# Designing a nanobody against trigger factor

The target is the FKBP-type PPIase domain of trigger factor from Gluconobacter oxydans.

Target sequence: GDVLCVDFVGKLDGTPFDGGTADDVNVEIGGEGFIPGFAEQMEGMKAGEERVINVTFPADYQAEELAGKAVTFDIKAKSLKKAVDP

Starting nanobody, numbered sequentially along the chain: QLQLQESGPGLVKPSETLSLTCTVSGGSVLEKNYYWGWIRQPPGKGLEWIGHISYRGHTYYEPSLENRVTISVDTSKNQFSLKLSSVTAADTAVYYCARLDVLRNEDHRGQGTLVTVSS

The predicted pose of the binder on its target:
């Protein structure tokens, strides 16, 4: 429900990998679309907070060079929009 | 809205190089969170990823094609390209250019262009 706007840097073996860096990305906590573990590990982040998360790419992945790889993301939360239920 | 348009010859002779260009509009080849790639579908077969290139020019090619494939980006024209050398009839396929969202495992494809390899 809640939506974080984040900057992140993805790293493989400590080195940023192409495609793993982005700025101003909206991530819905509990939402779909990102690789497993990515959005879930940002739960509870507040604006201004930084967190390092650990994610493993699925073994069956279109970007074959990333399939099955364990990576980290350095996350910086810039804003939080709280979910509004009826 | 993002559009990807393939262009290039539809007929290529055996042993020559297949050359295609993808023109990107409604987006930029410089966006850091995407790979820009090529997919093909030979007649009666499934889709095959050929390879992709990042905004920095780092490439990954399908291993079975690696020796014959070059993918490049032209940032000044907002385009990326495919060259596949030493073609045979087995390379006849519909070729699609695509944008891959790396963290969503999603692609957006162009309409595709048929390339026939025939003497």
């Amino acid at each position: 429900g809640d939506v974080l706007c984040v900057d992140f840097v993805g790293k493989l073996d400590g080195t940023p990998f192409d495609g793993g860096t982005a700025d101003d990305v909206n991530v819905e906590i509990g939402g779909e679309g990102f690789i497993p573990g990515f959005a879930e590990q940002m739960e509870g982040m507040k604006a201004g907070e930084e967190r390092v998360i650990n994610v493993t790419f699925p073994a069956d992945y279109q970007a074959e060079e990333l399939a099955g790889k364990a990576v980290t993301f350095d996350i910086k939360a810039k804003s939080l929009k709280k979910a509004v239920d009826p | 809205q993002l559009q990807l348009q393939e262009s290039g010859p539809g007929l290529v002779k055996p042993s020559e190089t297949l050359s295609l260009t993808c023109t990107v509009s409604g987006g930029s080849v410089l966006e850091k969170n995407y790979y820009w790639g090529w997919i093909r579908q030979p007649p009666g077969k499934g889709l095959e990823w050929i390879g992709h290139i990042s905004y920095r020019g780092h490439t990954y090619y399908e291993p079975s094609l690696e020796n014959r494939v070059t993918i490049s980006v032209d940032t000044s024209k907002n385009q990326f390209s495919l060259k596949l050398s030493s073609v045979t009839a087995a390379d006849t396929a519909v070729y699609y250019c695509a944008r891959l969202d790396v963290l969503r495992n999603e692609d957006h494809r162009g309409q595709g262009t048929l390339v026939t390899v025939s003497s």

All structures and binding effects described here are computed predictions, not measurements.

## The binding loops and the aromatic pocket

Problem: Does Tyr55Gln/Arg104Lys/Asn105Ser hurt the nanobody's binding?

Solution: Yes, it is predicted to hurt, so the starting design remains the baseline, the best design so far. In CDR3, Lys104 rests on target Gly33 and Phe34 as arginine does, but Ser105 lacks asparagine's hydrogen bond to the target's Gln62 backbone. Binder Asp107 also lets go of that glutamine. These losses may matter more than the faint contact given up at position 55.

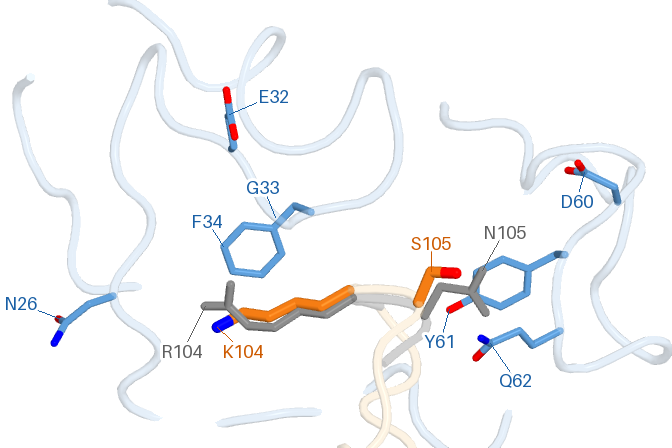
Arg104Lys/Asn105Ser, with old side chains gray, new ones orange, and target residues including Phe34, Tyr61 and Gln62 blue. Throughout, dashed lines are the polar contacts of just the one model drawn; only those that persist from model to model count as bonds in the text.

Problem: Should Lys32Asn/Ser54His/Glu106Tyr go into the affinity-maturation round?

Solution: No; it is predicted to undermine binding severely. In CDR1, Asn32 keeps the backbone hydrogen bond to target Gly19 but loses contact with target Thr21. Target Asp18 loses both Ser54's hydrogen bond and Arg56's salt bridge from the binder's CDR2, plausibly a costly change for a carboxylate. Neither residue at 106 makes steady contact.

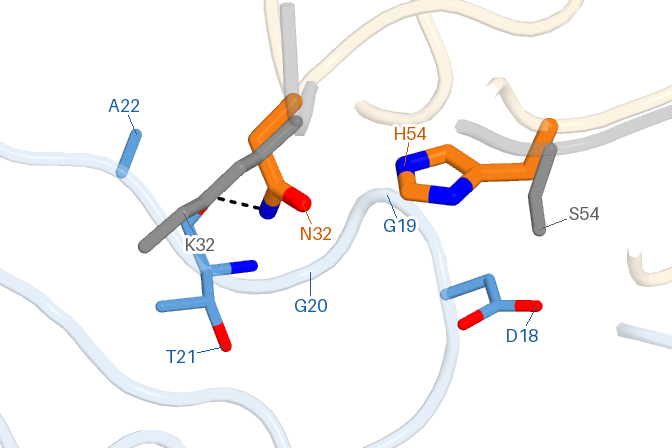
Lys32Asn/Ser54His beside target Asp18 through Ala22.

Problem: Does Asn33Ser/Val102Ala/Leu103Asp/Arg104Asn bring about stronger binding than the baseline's?

Solution: No, predicted binding weakens sharply, and the variant cannot be placed reliably. The baseline's Leu103 sits in a pocket formed by target Phe8, Phe34, Phe38, Phe57 and Phe73. Burying a charged aspartate among these rings is a likely cause, although the other replacements may contribute.

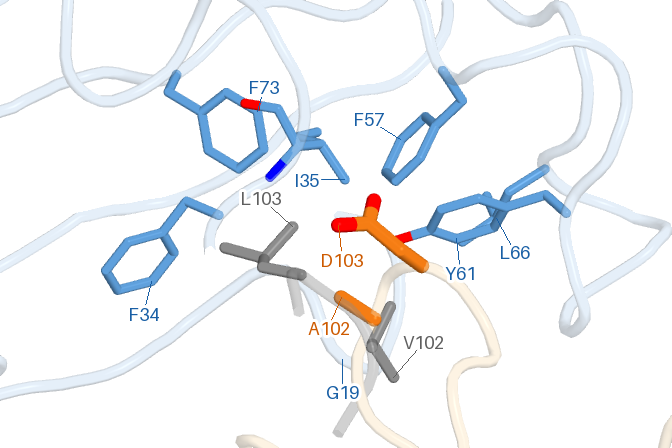
Val102Ala/Leu103Asp laid onto the baseline's pose, near target Phe34, Phe57 and Phe73.

Problem: In terms of binding, is Arg56Ser/His58Asn/Leu103Ile/Asn105Thr an improvement or a regression?

Solution: Neither; it is predicted to perform on par, and the baseline stays. Ser56 and Asn58 both hydrogen-bond to target Asp18, perhaps making up for the lost salt bridge. Ile103 keeps the pocket occupied, though it misses target Phe57. Thr105 only grazes target Gly33.

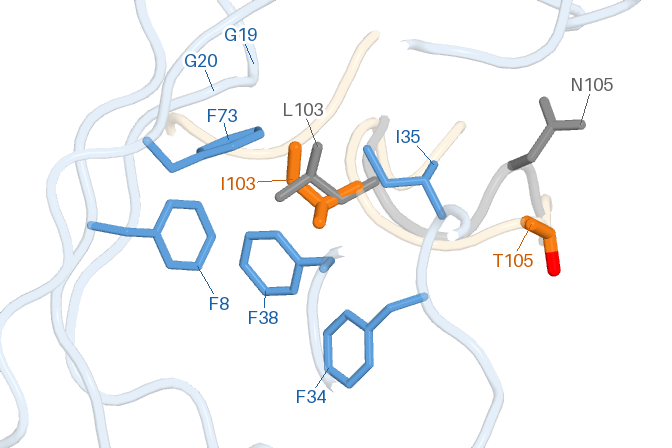
Leu103Ile/Asn105Thr with target Phe8, Phe34, Phe38 and Phe73.

## The target's Tyr61 to Glu65 stretch

Problem: Does Asn33Phe/Tyr60Met/Leu100Gln/Arg104Gln hurt binding?

Solution: Yes, modelled binding suffers badly. No dependable complex emerges, so only the old contacts offer clues. Methionine lacks the hydroxyl of Tyr60, which hydrogen-bonds to target Glu64, and Gln100 is polar where leucine leans on target Gln62 and Ala63. No single replacement can be blamed.

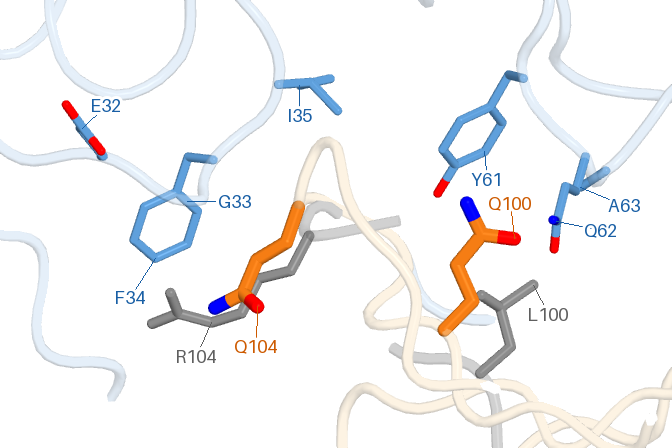
Leu100Gln/Arg104Gln near target Gly33, Phe34, Gln62 and Ala63.

Problem: Does His52Asn/His58Glu/Asn105Ile belong in the affinity-maturation round?

Solution: No; it is expected to weaken binding greatly, and its position on the target is uncertain. In the baseline, His52 hydrogen-bonds to target Glu65 and His58 to target Asp18. Glu58 may repel that aspartate, while the Ile105 side chain cannot hydrogen-bond to the target's Gln62 backbone.

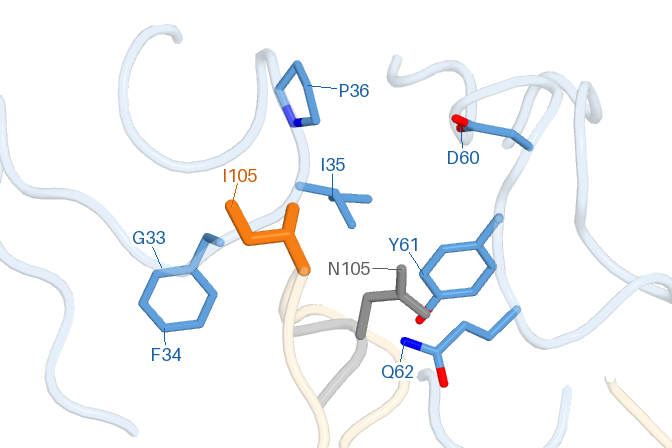
Asn105Ile with target Ile35, Tyr61 and Gln62.

Problem: Does Tyr60Gly/Arg104Leu give stronger binding than the baseline?

Solution: No, computed binding is far weaker. Tyr60 lies against target Glu64 and Glu65 and hydrogen-bonds to the former, whereas glycine hardly reaches Glu65. Leu104 still covers target Gly33 and Phe34 but carries no charge. Losing the ring, or a positive charge near this acidic target, could account for the drop.

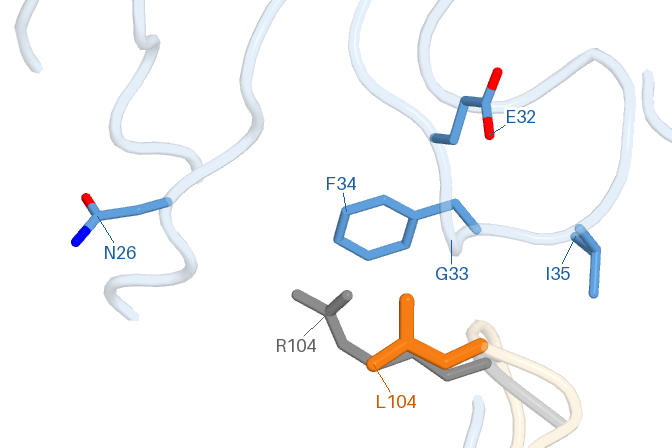
Arg104Leu beside target Glu32, Gly33 and Phe34.

Problem: Is Ser54Tyr/Asn105Gly an improvement or a regression in binding?

Solution: Neither; predicted binding is about level, and the variant is not kept. Tyr54 lies against target Asp18 and Gly19 without serine's hydrogen bond, and Gly105 bonds to target Tyr61 through its backbone. Binder Arg56 loses its salt bridge while binder Lys32 gains one with target Asp23, so gains and losses appear to cancel.

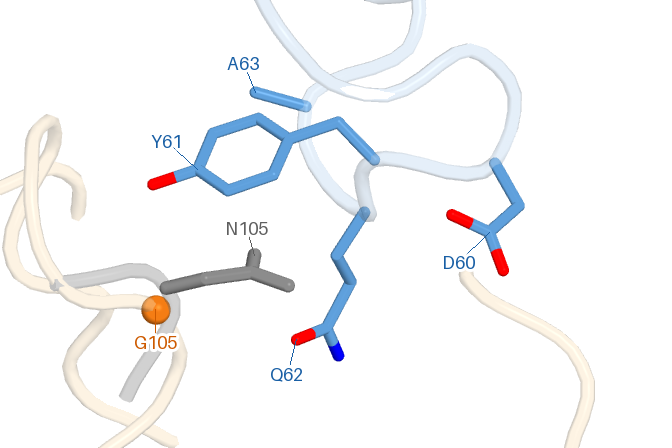
Asn105Gly beside target Asp60 through Ala63.

## CDR2 and the acidic patch

Problem: Does Arg56Ser/Tyr60His hurt binding?

Solution: No, it is predicted to help, and this variant becomes the baseline. Ser56 exchanges arginine's salt bridge with target Asp18 for a hydrogen bond. His60 keeps a ring against target Glu65 but leaves target Glu64. A short serine may cost less to immobilize than a flexible arginine, but the contacts alone do not explain the gain.

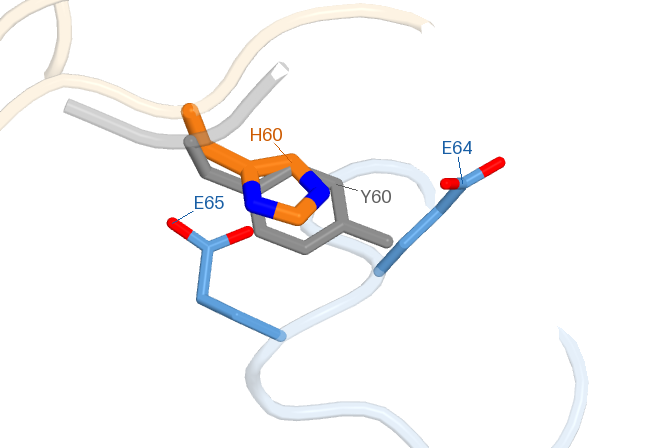
Tyr60His with target Glu64 and Glu65.

Problem: Should Asn33Gly/His58Asn/Asn105Thr go into the affinity-maturation round?

Solution: Yes; it boosts predicted binding, and all three replacements join the baseline. Asn58 hydrogen-bonds to target Asp18, which His58 by now only brushes. Thr105 bonds to the target's Gly33 backbone and meets target Ile35. Gly33 of the binder makes little contact, but its neighbor Lys32 gains a salt bridge with target Asp23. His58Asn and Asn105Thr also appear in the neutral fourth step, so any benefit from them seems to depend on their surroundings.

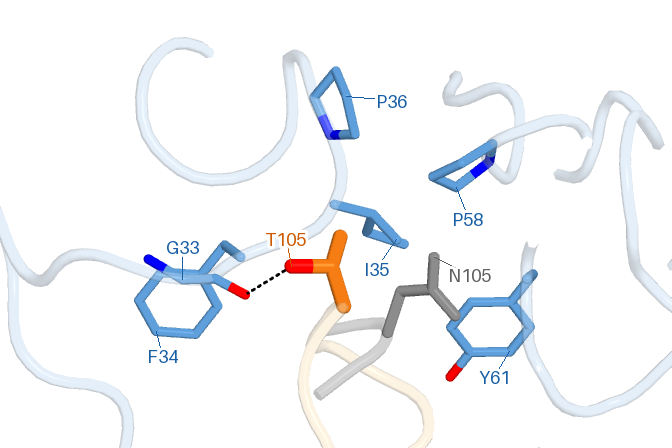
Asn105Thr near target Gly33, Ile35 and Tyr61, with the old binder laid onto the new pose.

Problem: Does Ser56Lys/Asn58Lys/Arg104Phe bring about stronger binding than the baseline's?

Solution: No, predicted binding falls steeply, with no trustworthy bound structure. Lysines complement the charge of target Asp18 but may be too long for the places where Ser56 and Asn58 bond to it. Phe104 also cannot reproduce arginine's hydrogen bond to the target's Glu32 backbone.

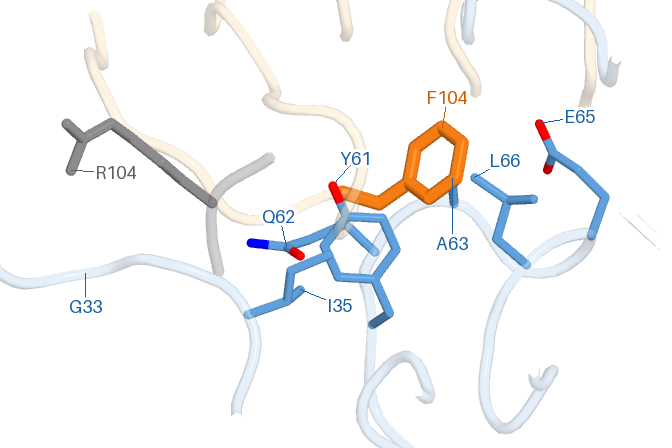
Arg104Phe laid onto the baseline's pose, with target Gly33, Ile35 and Tyr61.

## The pocket and its surrounding loops

Problem: For binding, is Leu103Ile/Glu106Gly an improvement or a regression?

Solution: A large regression is predicted. Ile103 retains leucine's pocket contacts, and Glu106 only skims target Gln62, so the local contacts explain little. Glycine may loosen CDR3 and shift the binder, which would fit the lost salt bridge between binder Lys32 and target Asp23.

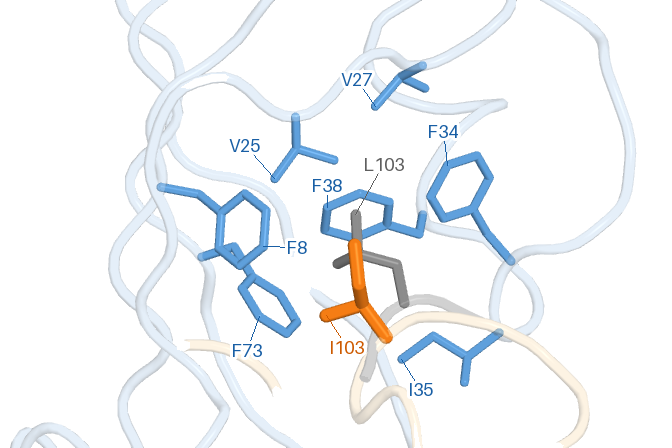
Leu103Ile among target Phe8, Phe34, Phe38 and Phe73.

Problem: Does Asp101Ala/Leu103Ile hurt binding?

Solution: No, modelled binding is essentially unchanged, and the baseline stays. Ala101 loses a backbone hydrogen bond to target Tyr61, while binder Val102 trades target Phe8 for Gly19 and Phe57. Ile103 again fits the pocket, which casts suspicion on Glu106Gly in the previous step.

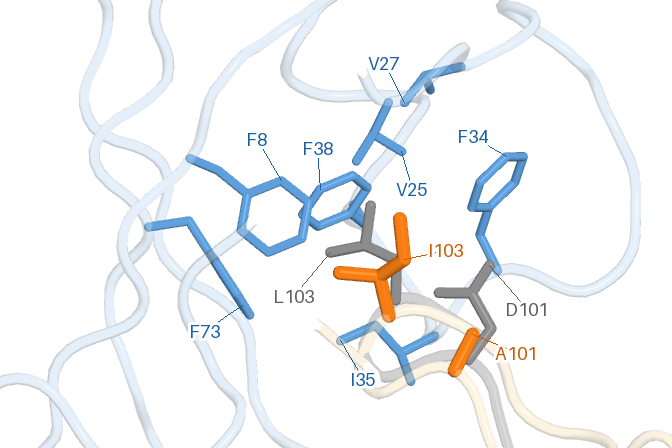
Asp101Ala/Leu103Ile with target Phe8, Phe34, Ile35 and Phe38.

Problem: Should Ser54Arg/Tyr55Leu/Asn58His enter the affinity-maturation round?

Solution: No; it is predicted to damage binding heavily. Arg54 forms salt bridges with target Asp18 and Glu65, but the hydrogen bonds from Ser54 and Asn58 to that aspartate disappear. Leu55 also loses tyrosine's contacts with target Gly19 and Thr21. Added charge seems unable to make up for a poorer fit.

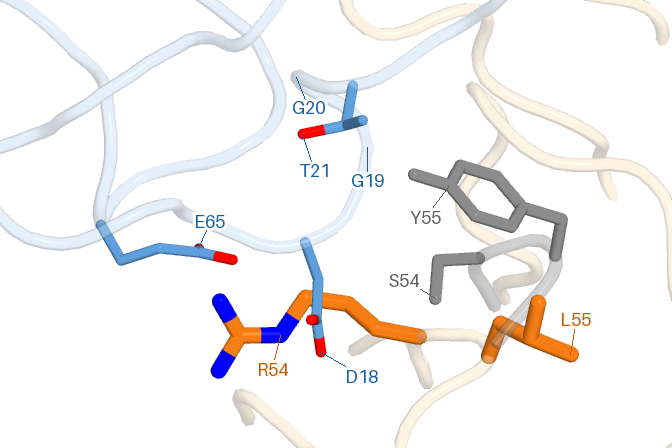
Ser54Arg/Tyr55Leu near target Asp18, Gly19, Thr21 and Glu65.

Problem: Does Tyr55His/Asp101Ala/Leu103Ile/Asp107Tyr give stronger binding than the baseline?

Solution: Yes, stronger binding is predicted, and all four replacements are carried forward. Because Asp101Ala/Leu103Ile is neutral by itself, the gain probably involves Tyr55His, Asp107Tyr or both. His55 has no lasting contact, whereas Tyr107 lays its side chain against target Gln62 in place of aspartate's hydrogen bond. That packing is a plausible source, though no step isolates it.

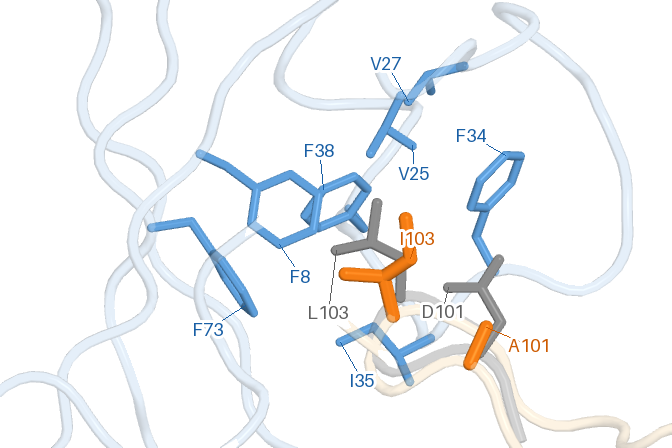
Asp101Ala/Leu103Ile near target Phe8, Phe34, Phe38 and Phe73.

Problem: Is Leu100Trp/Val102Ile/Arg104Lys an improvement or a regression in binding?

Solution: A marked regression is computed. Trp100 meets target Gln62 instead of Tyr61, and Ile102 gains packing against target Phe8 and Tyr61 but leaves target Gly19. Lys104 keeps the charge yet loses the hydrogen bonds to target Glu32 and Tyr61. Those losses, or crowding by the larger side chains, may be responsible.

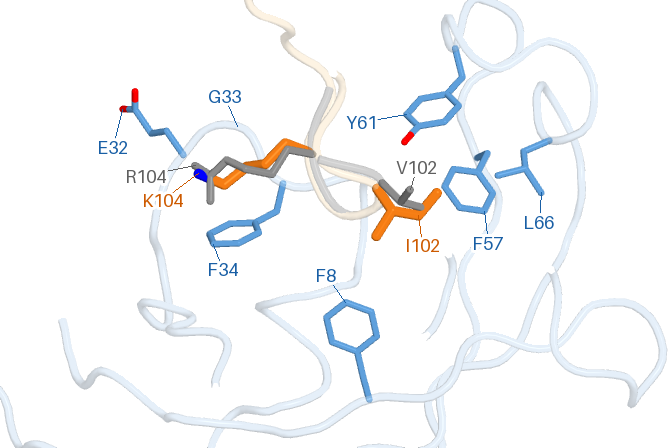
Val102Ile/Arg104Lys with target Phe8, Glu32, Phe34 and Tyr61.

## The whole interface

The best design comes from step 15 and is predicted to bind far better than the start, with a confidently modelled interface. It carries Asn33Gly/Tyr55His/Arg56Ser/His58Asn/Tyr60His/Asp101Ala/Leu103Ile/Asn105Thr/Asp107Tyr.

Final sequence: QLQLQESGPGLVKPSETLSLTCTVSGGSVLEKGYYWGWIRQPPGKGLEWIGHISHSGNTHYEPSLENRVTISVDTSKNQFSLKLSSVTAADTAVYYCARLAVIRTEYHRGQGTLVTVSS

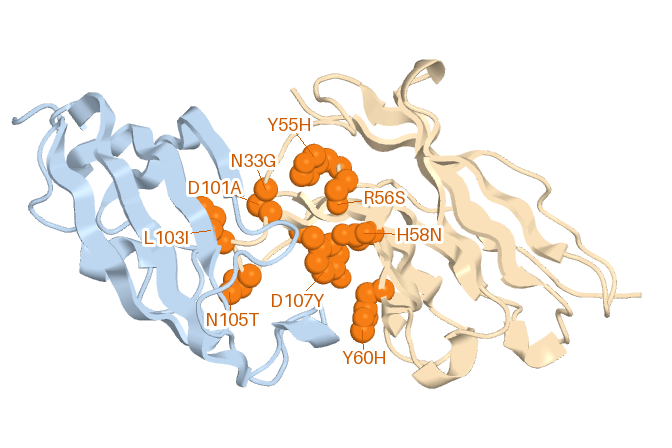
The final complex, with the target pale blue, the binder pale orange, and side chains that differ from the start as orange spheres.

Every step combines replacements, so preferences at single positions are inferences. The predictions favor a hydrophobic CDR3 tip, with leucine or isoleucine at 103 in the target's phenylalanine pocket and Val102 alongside. Binder Arg104 and Thr105 hold the target's Glu32 to Ile35 loop, and every variant lacking that arginine fares worse.

In CDR2, they favor small hydrogen-bonding side chains, Ser54, Ser56 and Asn58, around target Asp18, with binder Tyr35 bonding to its backbone. Binder His52 and a ring at 60 face target Glu65, binder Lys32 pairs with target Asp23, and binder Tyr107 covers target Gln62.

The predictions argue against aspartate at 103, glycine at 60, glutamate at 58, lysines at 56 and 58, and extra bulk at 100 and 102. They also favor keeping binder Glu106, even though it scarcely touches the target.